The target was a HEPN domain-containing protein.

Target sequence: MNRAFKKCLENKKIAPSPHAKSLVKKELSVAEQDLAEARDRLQNERYKYATINSYYAAFHAARALLYSKGLRERSHYCLSVAIEALFVETGELEARFLRDLNNLMSLREKADYGGSFSREAALLCVHYAEEFLERSRSITLK

Starting nanobody (VHH), numbered sequentially like the target: QVQLVETGGGLVQPGGSLRLSCTASGFIDESYFMTWYRQAPGKQRELVAVIGGTGRVTNYTDSVRGRFTISRDNTKNMVYLQMNSLKPEDTAVYYCNVHNNDSWGQGTQVTVSS

Here is the predicted structure of the unmutated complex.
Amino acid sequence: MNRAFKKCLENKKIAPSPHAKSLVKKELSVAEQDLAEARDRLQNERYKYATINSYYAAFHAARALLYSKGLRERSHYCLSVAIEALFVETGELEARFLRDLNNLMSLREKADYGGSFSREAALLCVHYAEEFLERSRSITLK
Amino acid sequence: QVQLVETGGGLVQPGGSLRLSCTASGFIDESYFMTWYRQAPGKQRELVAVIGGTGRVTNYTDSVRGRFTISRDNTKNMVYLQMNSLKPEDTAVYYCNVHNNDSWGQGTQVTVSS
């Protein structure tokens, strides 16, 4: 077991949840709504907010993965740790999706402090969120 | 690093079409998304299109949406850019790349002039 994942379990930042699996489709639906908002913000040249909504779309796609294992998270850090341990290290999810999720988390934090964001960066964030949501659906809804 | 070779550029009239091709040496698989960029003289390189690893998710800059189509064939290790309804402002050197790769190919020149 990955040491960081074991620590998240011991600290109850990742825990079993008897209803998590029944919430997978709802998490994917919330992710789709955030993605639709991200696309709208991109089209209207609201690049900071397109980036923020792309992060939340990817976050809910990641939660859908975790919920499919009957687990729930209490921190964004431990969500990332659990995705690594349960999906990346097992070969179910390509490592780049987790790396890009972590990068997007950092950009979302930067956006909260009023940073400037380019059209190109926002477009790539939206693209990542779309691809990760597609990948999360393919893993969870088989 | 991945080596990129772009082909298919040329001279066309406004309204014409071209299909660009990109081959990559090294590995390129479903886990890597691919990009097309372009650079007009005296301007910064700009993103044109991006395609996800499986080819099902695509995105475009607004100036080309509806006119350009990015696609890929992972069995041939190829990425394409179909360019329709070309305009003089599409004149540039076009480059493909793998996301986050720092090395660029020589590109392929597209010239749209009447």
């Amino acid at each position: 077991m990955n040491r960081a994942f074991k620590k998240c379990l011991e600290n109850k930042k990742i825990a079993p949840s008897p209803h998590a699996k029944s919430l997978v489709k709802k998490e994917l639906s919330v992710a789709e709504q955030d993605l639709a908002e991200a696309r709208d913000r991109l089209q209207n040249e609201r690049y900071k907010y397109a980036t923020i909504n792309s992060y939340y779309a990817a976050f809910h796609a990641a939660r859908a993965l975790l919920y499919s294992k009957g687990l729930r998270e209490r921190s964004h850090y431990c969500l990332s740790v659990a995705i690594e341990a349960l999906f990346v290290e097992t070969g179910e999810l390509e490592a780049r999706f987790l790396r890009d999720l972590n990068n997007l988390m950092s950009l979302r934090e930067k956006a909260d402090y009023g940073g400037s964001f380019s059209r190109e960066a926002a477009l790539l964030c939206v693209h990542y969120a779309e691809e990760f949501l597609e990948r999360s659906r393919s893993i969870t809804l088989k | 690093q991945v080596q990129l070779v772009e082909t298919g550029g040329g001279l066309v009239q406004p309204g014409g079409s071209l299909r660009l091709s990109c081959t990559a040496s090294g590995f390129i698989d479903e886990s890597y998304f691919m990009t097309w960029y372009r650079q007009a003289p005296g301007k910064q390189r700009e993103l044109v299109a991006v395609i996800g690893g499986t080819g099902r998710v695509t995105n475009y800059t607004d100036s080309v949406r509806g006119r350009f189509t990015i696609s890929r064939d992972n069995t041939k290790n190829m990425v394409y850019l179909q360019m329709n309804s070309l305009k003089p402002e599409d004149t540039a050197v076009y480059y493909c790349n793998v996301h986050n790769n720092d090395s660029w190919g020589q590109g392929t020149q597209v010239t749209v002039s009447s």

Every structure and outcome described here was computed, and none rests on a binding measurement.

## Mutant 1: G52D

With G52D in place, the target was predicted to be engaged far worse than by the running best, which was the starting design. G52, in the binder's CDR2, had made a backbone hydrogen bond to target H127, whereas the mutant could not be placed reliably on the target. Aspartate probably added bulk where the loop lay close to the target helix, and it brought a negative charge near target E131 and E134. The substitution was dropped.

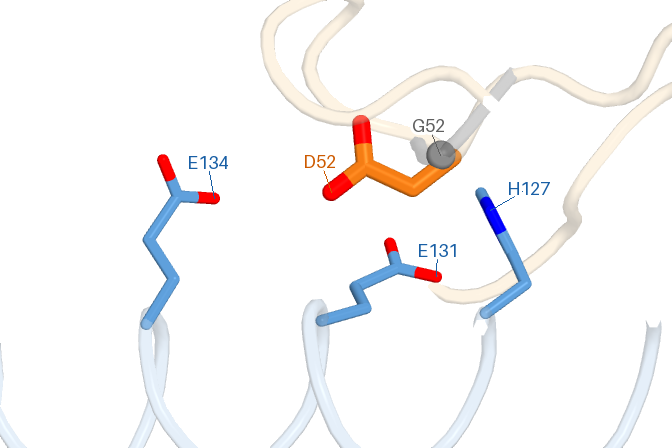
G52D laid onto the earlier design's pose near target H127, E131 and E134, with the old side chain in gray, the new one in orange and target residues in blue. Dashes in these pictures mark polar contacts in a single prediction; a bond that most other predictions lack is treated as absent in the text.

## Mutant 2: S31Y and T58K

Predicted binding after S31Y and T58K was about the same. In CDR1, Y31 rested against target E94 and made a backbone hydrogen bond to target R96, just as serine had. In CDR2, T58 had grazed target H127 and E130, and K58 grazed only H127. The larger side chains found no new partners, which may explain why the pair made little difference. Neither was kept.

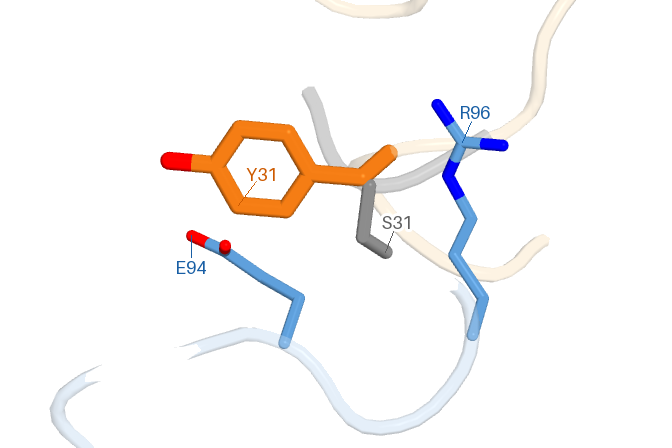
S31Y with target E94 and R96.

## Mutant 3: V57R

Under V57R, the predicted affinity of the binder fell sharply. V57, in CDR2, had nestled against target H127, E130 and E131, but the arginine mutant had no dependable binding mode. A positive charge might seem a good match for two glutamates. However, a glutamate also has a nonpolar stem, and the result suggested that this position needed close nonpolar contact more than an opposite charge. Valine stayed.

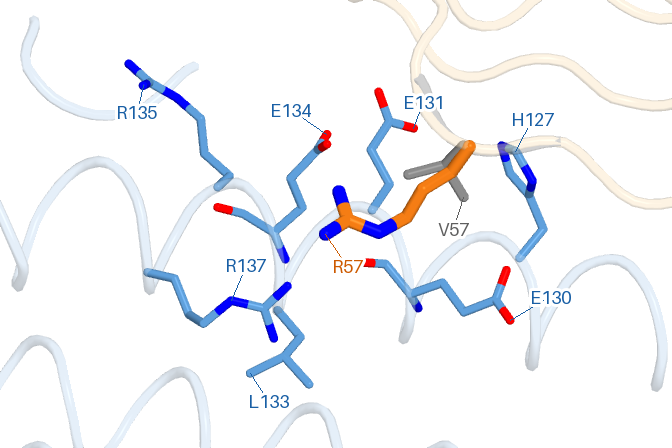
V57R laid onto the earlier design's pose, with target H127, E130, E131, L133, E134, R135 and R137.

## Mutant 4: V57T

The V57T mutant was expected to bind the target far less tightly than the running best. Valine's contacts with target H127, E130 and E131 gave way to an uncertain placement of the binder. Threonine has nearly the shape of valine, with a hydroxyl replacing one methyl, so excess size was an unlikely cause. More plausibly, the site disfavored a polar group that had to shed water to fit. The substitution was discarded.

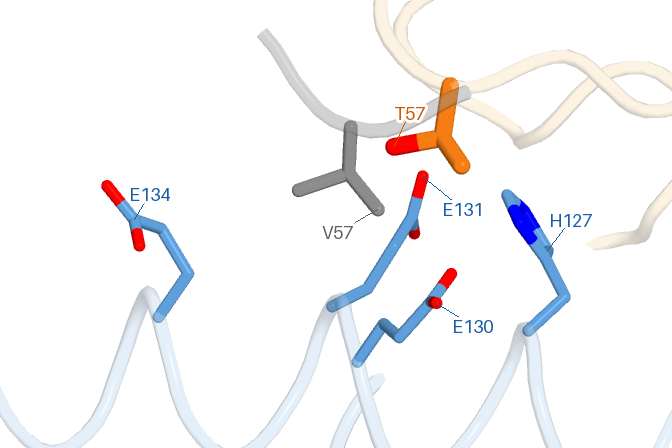
V57T with target H127, E130, E131 and E134.

## Mutant 5: G53T and T58H

With G53T and T58H in place, modelled engagement of the target was far poorer than for the running best. Binder G53 had made a backbone hydrogen bond to target E131, while T58 had only brushed target H127 and E130. No trustworthy complex emerged for the mutant. Glycine permits backbone angles that threonine resists, so the CDR2 turn may have been distorted, but the histidine could also have been responsible. Both substitutions were set aside.

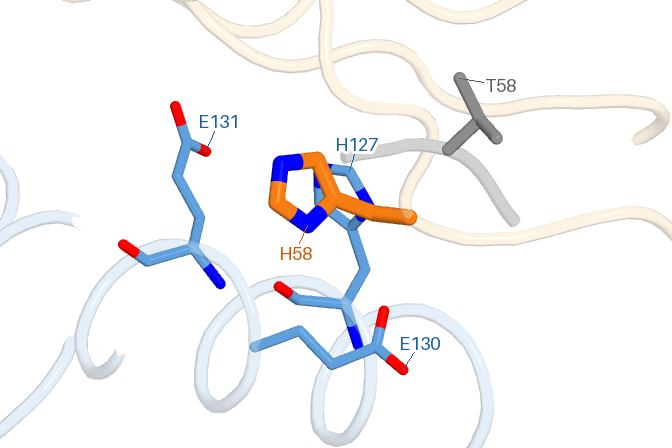
T58H laid onto the earlier design's pose, with target H127, E130 and E131.

## Mutant 6: S31T and Y32H

Binding after S31T and Y32H was predicted to be weaker. Binder S31 had lain against target E94, with its backbone hydrogen-bonded to target R96, and Y32 had touched R96 lightly. The mutant's position on the target was uncertain, so there were no reliable new contacts to compare. Either a branched residue at 31 or a smaller, more polar ring at 32 could have unsettled CDR1. Neither was carried forward.

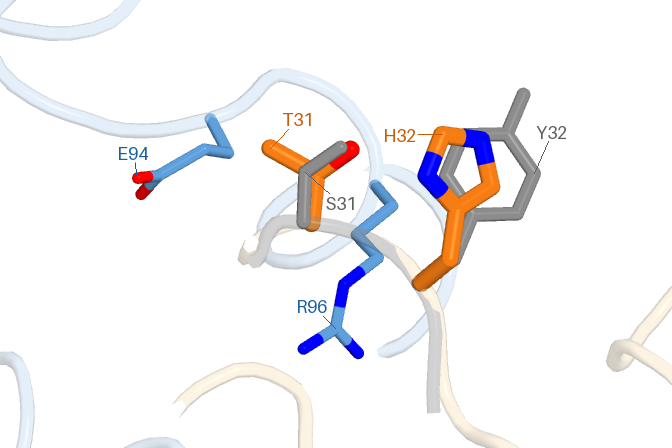
S31T and Y32H laid onto the earlier design's pose, with target E94 and R96.

## Mutant 7: V57K

Under V57K, computed affinity dropped steeply. The snug contact of binder V57 with target H127, E130 and E131 was not replaced by any credible arrangement. Lysine is slimmer than arginine, but it is also long, flexible and charged. Its similar outcome strengthened the inference that the nearby glutamates did not make this a site for a cation. The running best was unchanged.

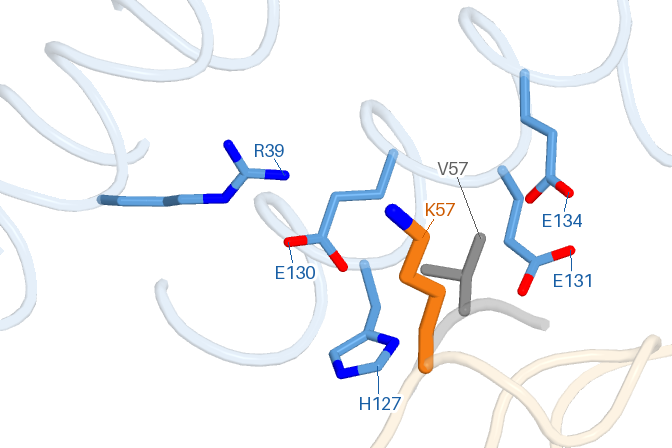
V57K with target R39, H127, E130, E131 and E134.

## Mutant 8: N100S

The N100S mutant was predicted to hold the target much less tightly than the running best. N100, in the binder's CDR3, had made only glancing contact with target D100, yet the serine mutant could not be positioned with any certainty. So slight a contact did not explain the loss. The asparagine may have helped to shape the short CDR3 loop, and it was retained.

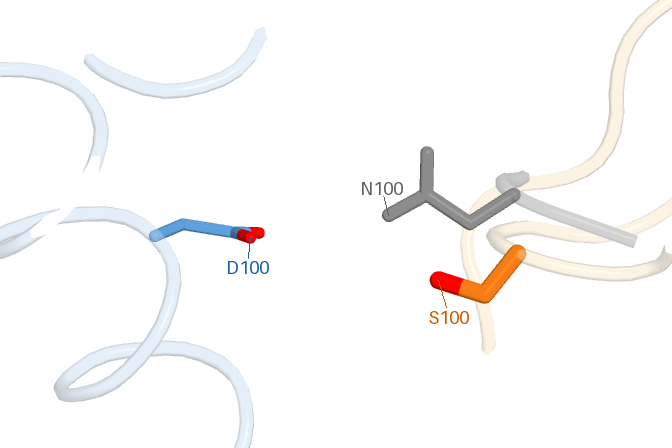
Binder N100S laid onto the earlier design's pose, with target D100.

## Mutant 9: F33Y

With F33Y in place, the target was predicted to be engaged far better than by the running best. F33, in CDR1, had leaned on target H127, and Y33 contacted both H127 and L124. Elsewhere, binder Y32 gained a hydrogen bond to target R99, while binder G52 lost its backbone bond to H127.

Tyrosine kept the aromatic ring and added a hydroxyl, for which no hydrogen bond to the target was seen. The benefit may therefore have come from a fuller fit against the helix and a small resettling of CDR1. This mutant became the running best.

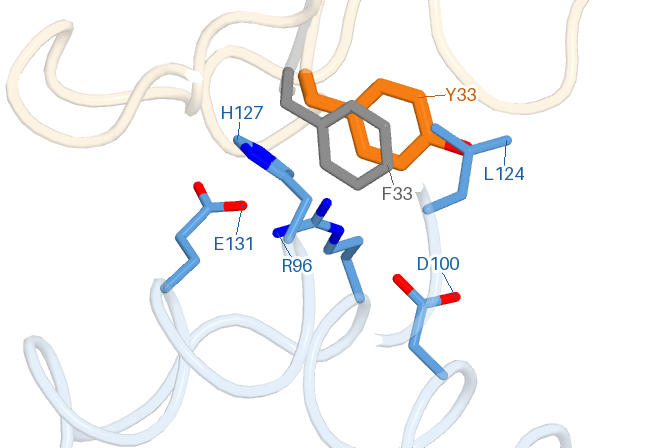
F33Y with target R96, D100, L124, H127 and E131.

## Mutant 10: S31T

Modelled binding after S31T, made on the F33Y background, was weaker. Binder S31 had been in contact with target E94 in that design, and T31 kept this contact while adding a backbone hydrogen bond to target R96. The contacts thus did not account for the decline. Since tyrosine had been tolerated here alongside T58K, threonine's branching next to the backbone was a likelier cause than bulk. The result also suggested that S31T had contributed to the loss when paired with Y32H. Serine was kept.

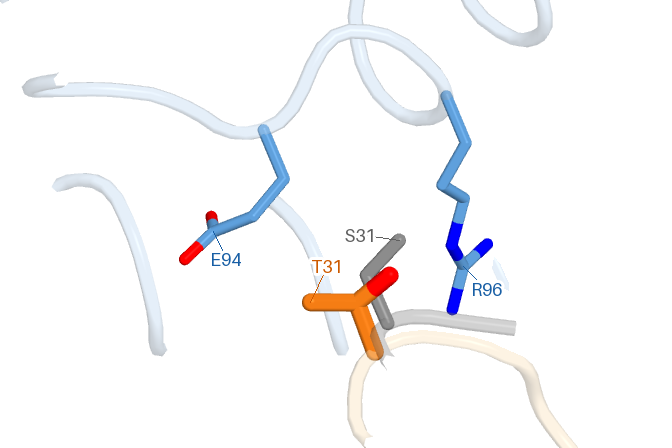
S31T with target E94 and R96.

## Mutant 11: E30K and Y32L

Under E30K and Y32L, the predicted affinity moved upward. Position 30 of the binder had no persistent contact with the target as either glutamate or lysine. Y32 had lain against target R96 and hydrogen-bonded to target R99, and L32 kept only the R96 contact. Binder S31 now also rested on R96, and the backbone bond from binder G52 to target H127 returned.

Leucine may have suited the nonpolar stem of R96, or the charge reversal may have acted at a distance, but neither substitution was tested alone. The bond to R99 appeared dispensable. Both substitutions joined F33Y in the running best.

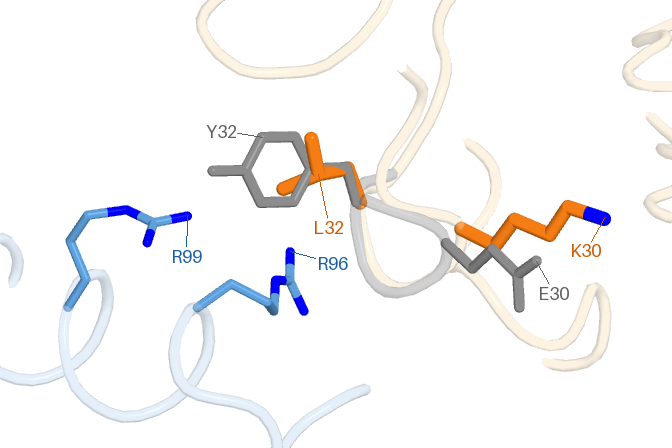
Y32L and E30K with target R96 and R99.

## Mutant 12: G52E

The G52E mutant was expected to bind far more loosely than the running best. Binder G52 had again been hydrogen-bonded through its backbone to target H127, and with glutamate no convincing complex was found. The longer acid fared as aspartate had, consistent with a lack of room, repulsion from target E131 and E134, or both. Because only acidic replacements were tried, size and charge could not be separated. Glycine remained.

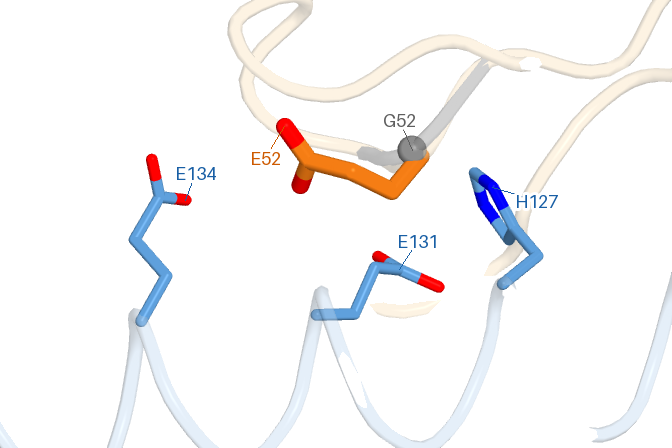
G52E laid onto the earlier design's pose, with target H127, E131 and E134.

## Mutant 13: V57I

With V57I in place, computed engagement of the target was better than for the running best. I57 preserved valine's contacts with target H127, E130 and E131 and extended to E134. Around it, binder T54 gained a hydrogen bond to E134, while binder R56 stopped lying against that residue but kept its salt bridge. The nonpolar contact of binder N59 shifted from target H127 to L123, and binder H99 in CDR3 came to rest on target D100.

Isoleucine is branched and nonpolar like valine, with one more carbon. It probably covered more of the glutamate stems without burying a polar group. V57I was added to the running best.

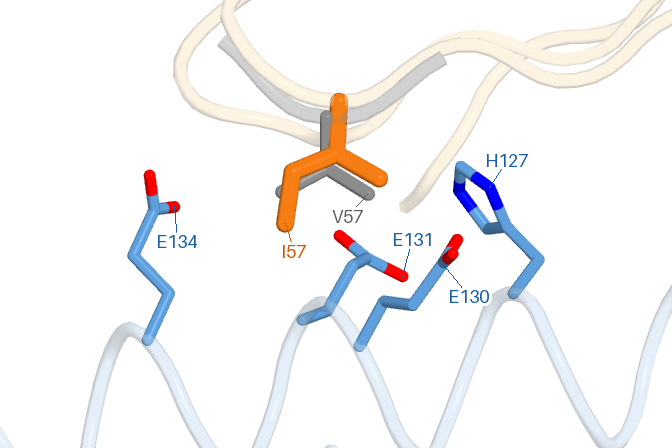
V57I with target H127, E130, E131 and E134.

## Mutant 14: I57K

Binding after I57K was predicted to be far weaker. Binder I57 had spanned target H127, E130, E131 and E134, whereas the lysine mutant had no well-defined place on the target. The improvements in CDR1 therefore did not rescue lysine here, which again pointed to a need for a compact hydrocarbon side chain. Isoleucine was retained.

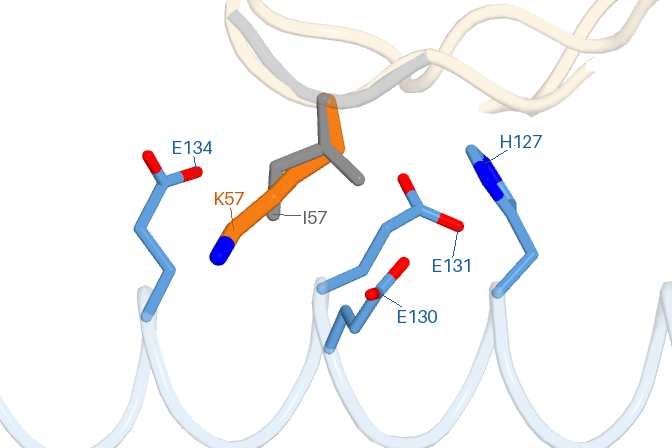
I57K laid onto the earlier design's pose, with target H127, E130, E131 and E134.

## Mutant 15: N59S

Under N59S, the modelled affinity declined sharply. N59, in CDR2, had sat against target L123 and hydrogen-bonded to target H127 and E130. The serine mutant's binding mode was unresolved. An asparagine amide can donate and accept hydrogen bonds through separate atoms, and the shorter serine probably could not bridge the same partners. The substitution was not adopted.

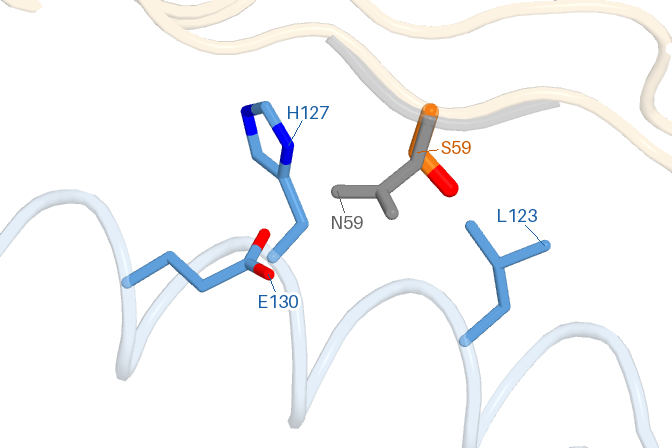
N59S laid onto the earlier design's pose, with target L123, H127 and E130.

## Overall best design

The best design carried E30K, Y32L, F33Y and V57I. It was predicted to bind far better than the starting nanobody, and its interface was modelled with confidence.

Final sequence: QVQLVETGGGLVQPGGSLRLSCTASGFIDKSLYMTWYRQAPGKQRELVAVIGGTGRITNYTDSVRGRFTISRDNTKNMVYLQMNSLKPEDTAVYYCNVHNNDSWGQGTQVTVSS

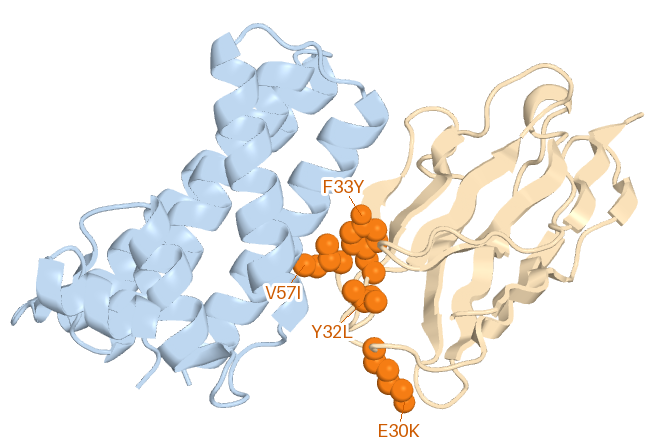
The whole final complex, with the target in pale blue, the binder in pale orange and the side chains that differ from the start as orange spheres.

## What the predictions favored

The predictions favored a binder that followed the target's helical surface from R119 to E134, centered on H127. At binder position 33 they preferred tyrosine to phenylalanine, against target L124 and H127. At 57 they called for a branched, nonpolar side chain over target H127 and the neighboring glutamates, with isoleucine ahead of valine. They also favored the amide of binder N59 and glycine at 52, whose backbone bonded to H127. Binder G53 bonded similarly to target E131, though it was changed only as part of a pair.

At the edge near target E94 and R96, the models favored serine over threonine at binder position 31, and K30 and L32 together. In CDR3, where binder H99 met target D100, they supported keeping binder N100 despite its slight contact. Other binder residues contributed contacts but were never varied: Y37, L47 and V50 along target E120 to H127, D62 paired with target R119, and T54 and R56 at target E134.

The predictions argued against acids at binder position 52, serine at 59 or 100, and threonine, lysine or arginine at 57. Although this face of the target was rich in glutamate, they favored a close nonpolar fit at position 57 over an added positive charge.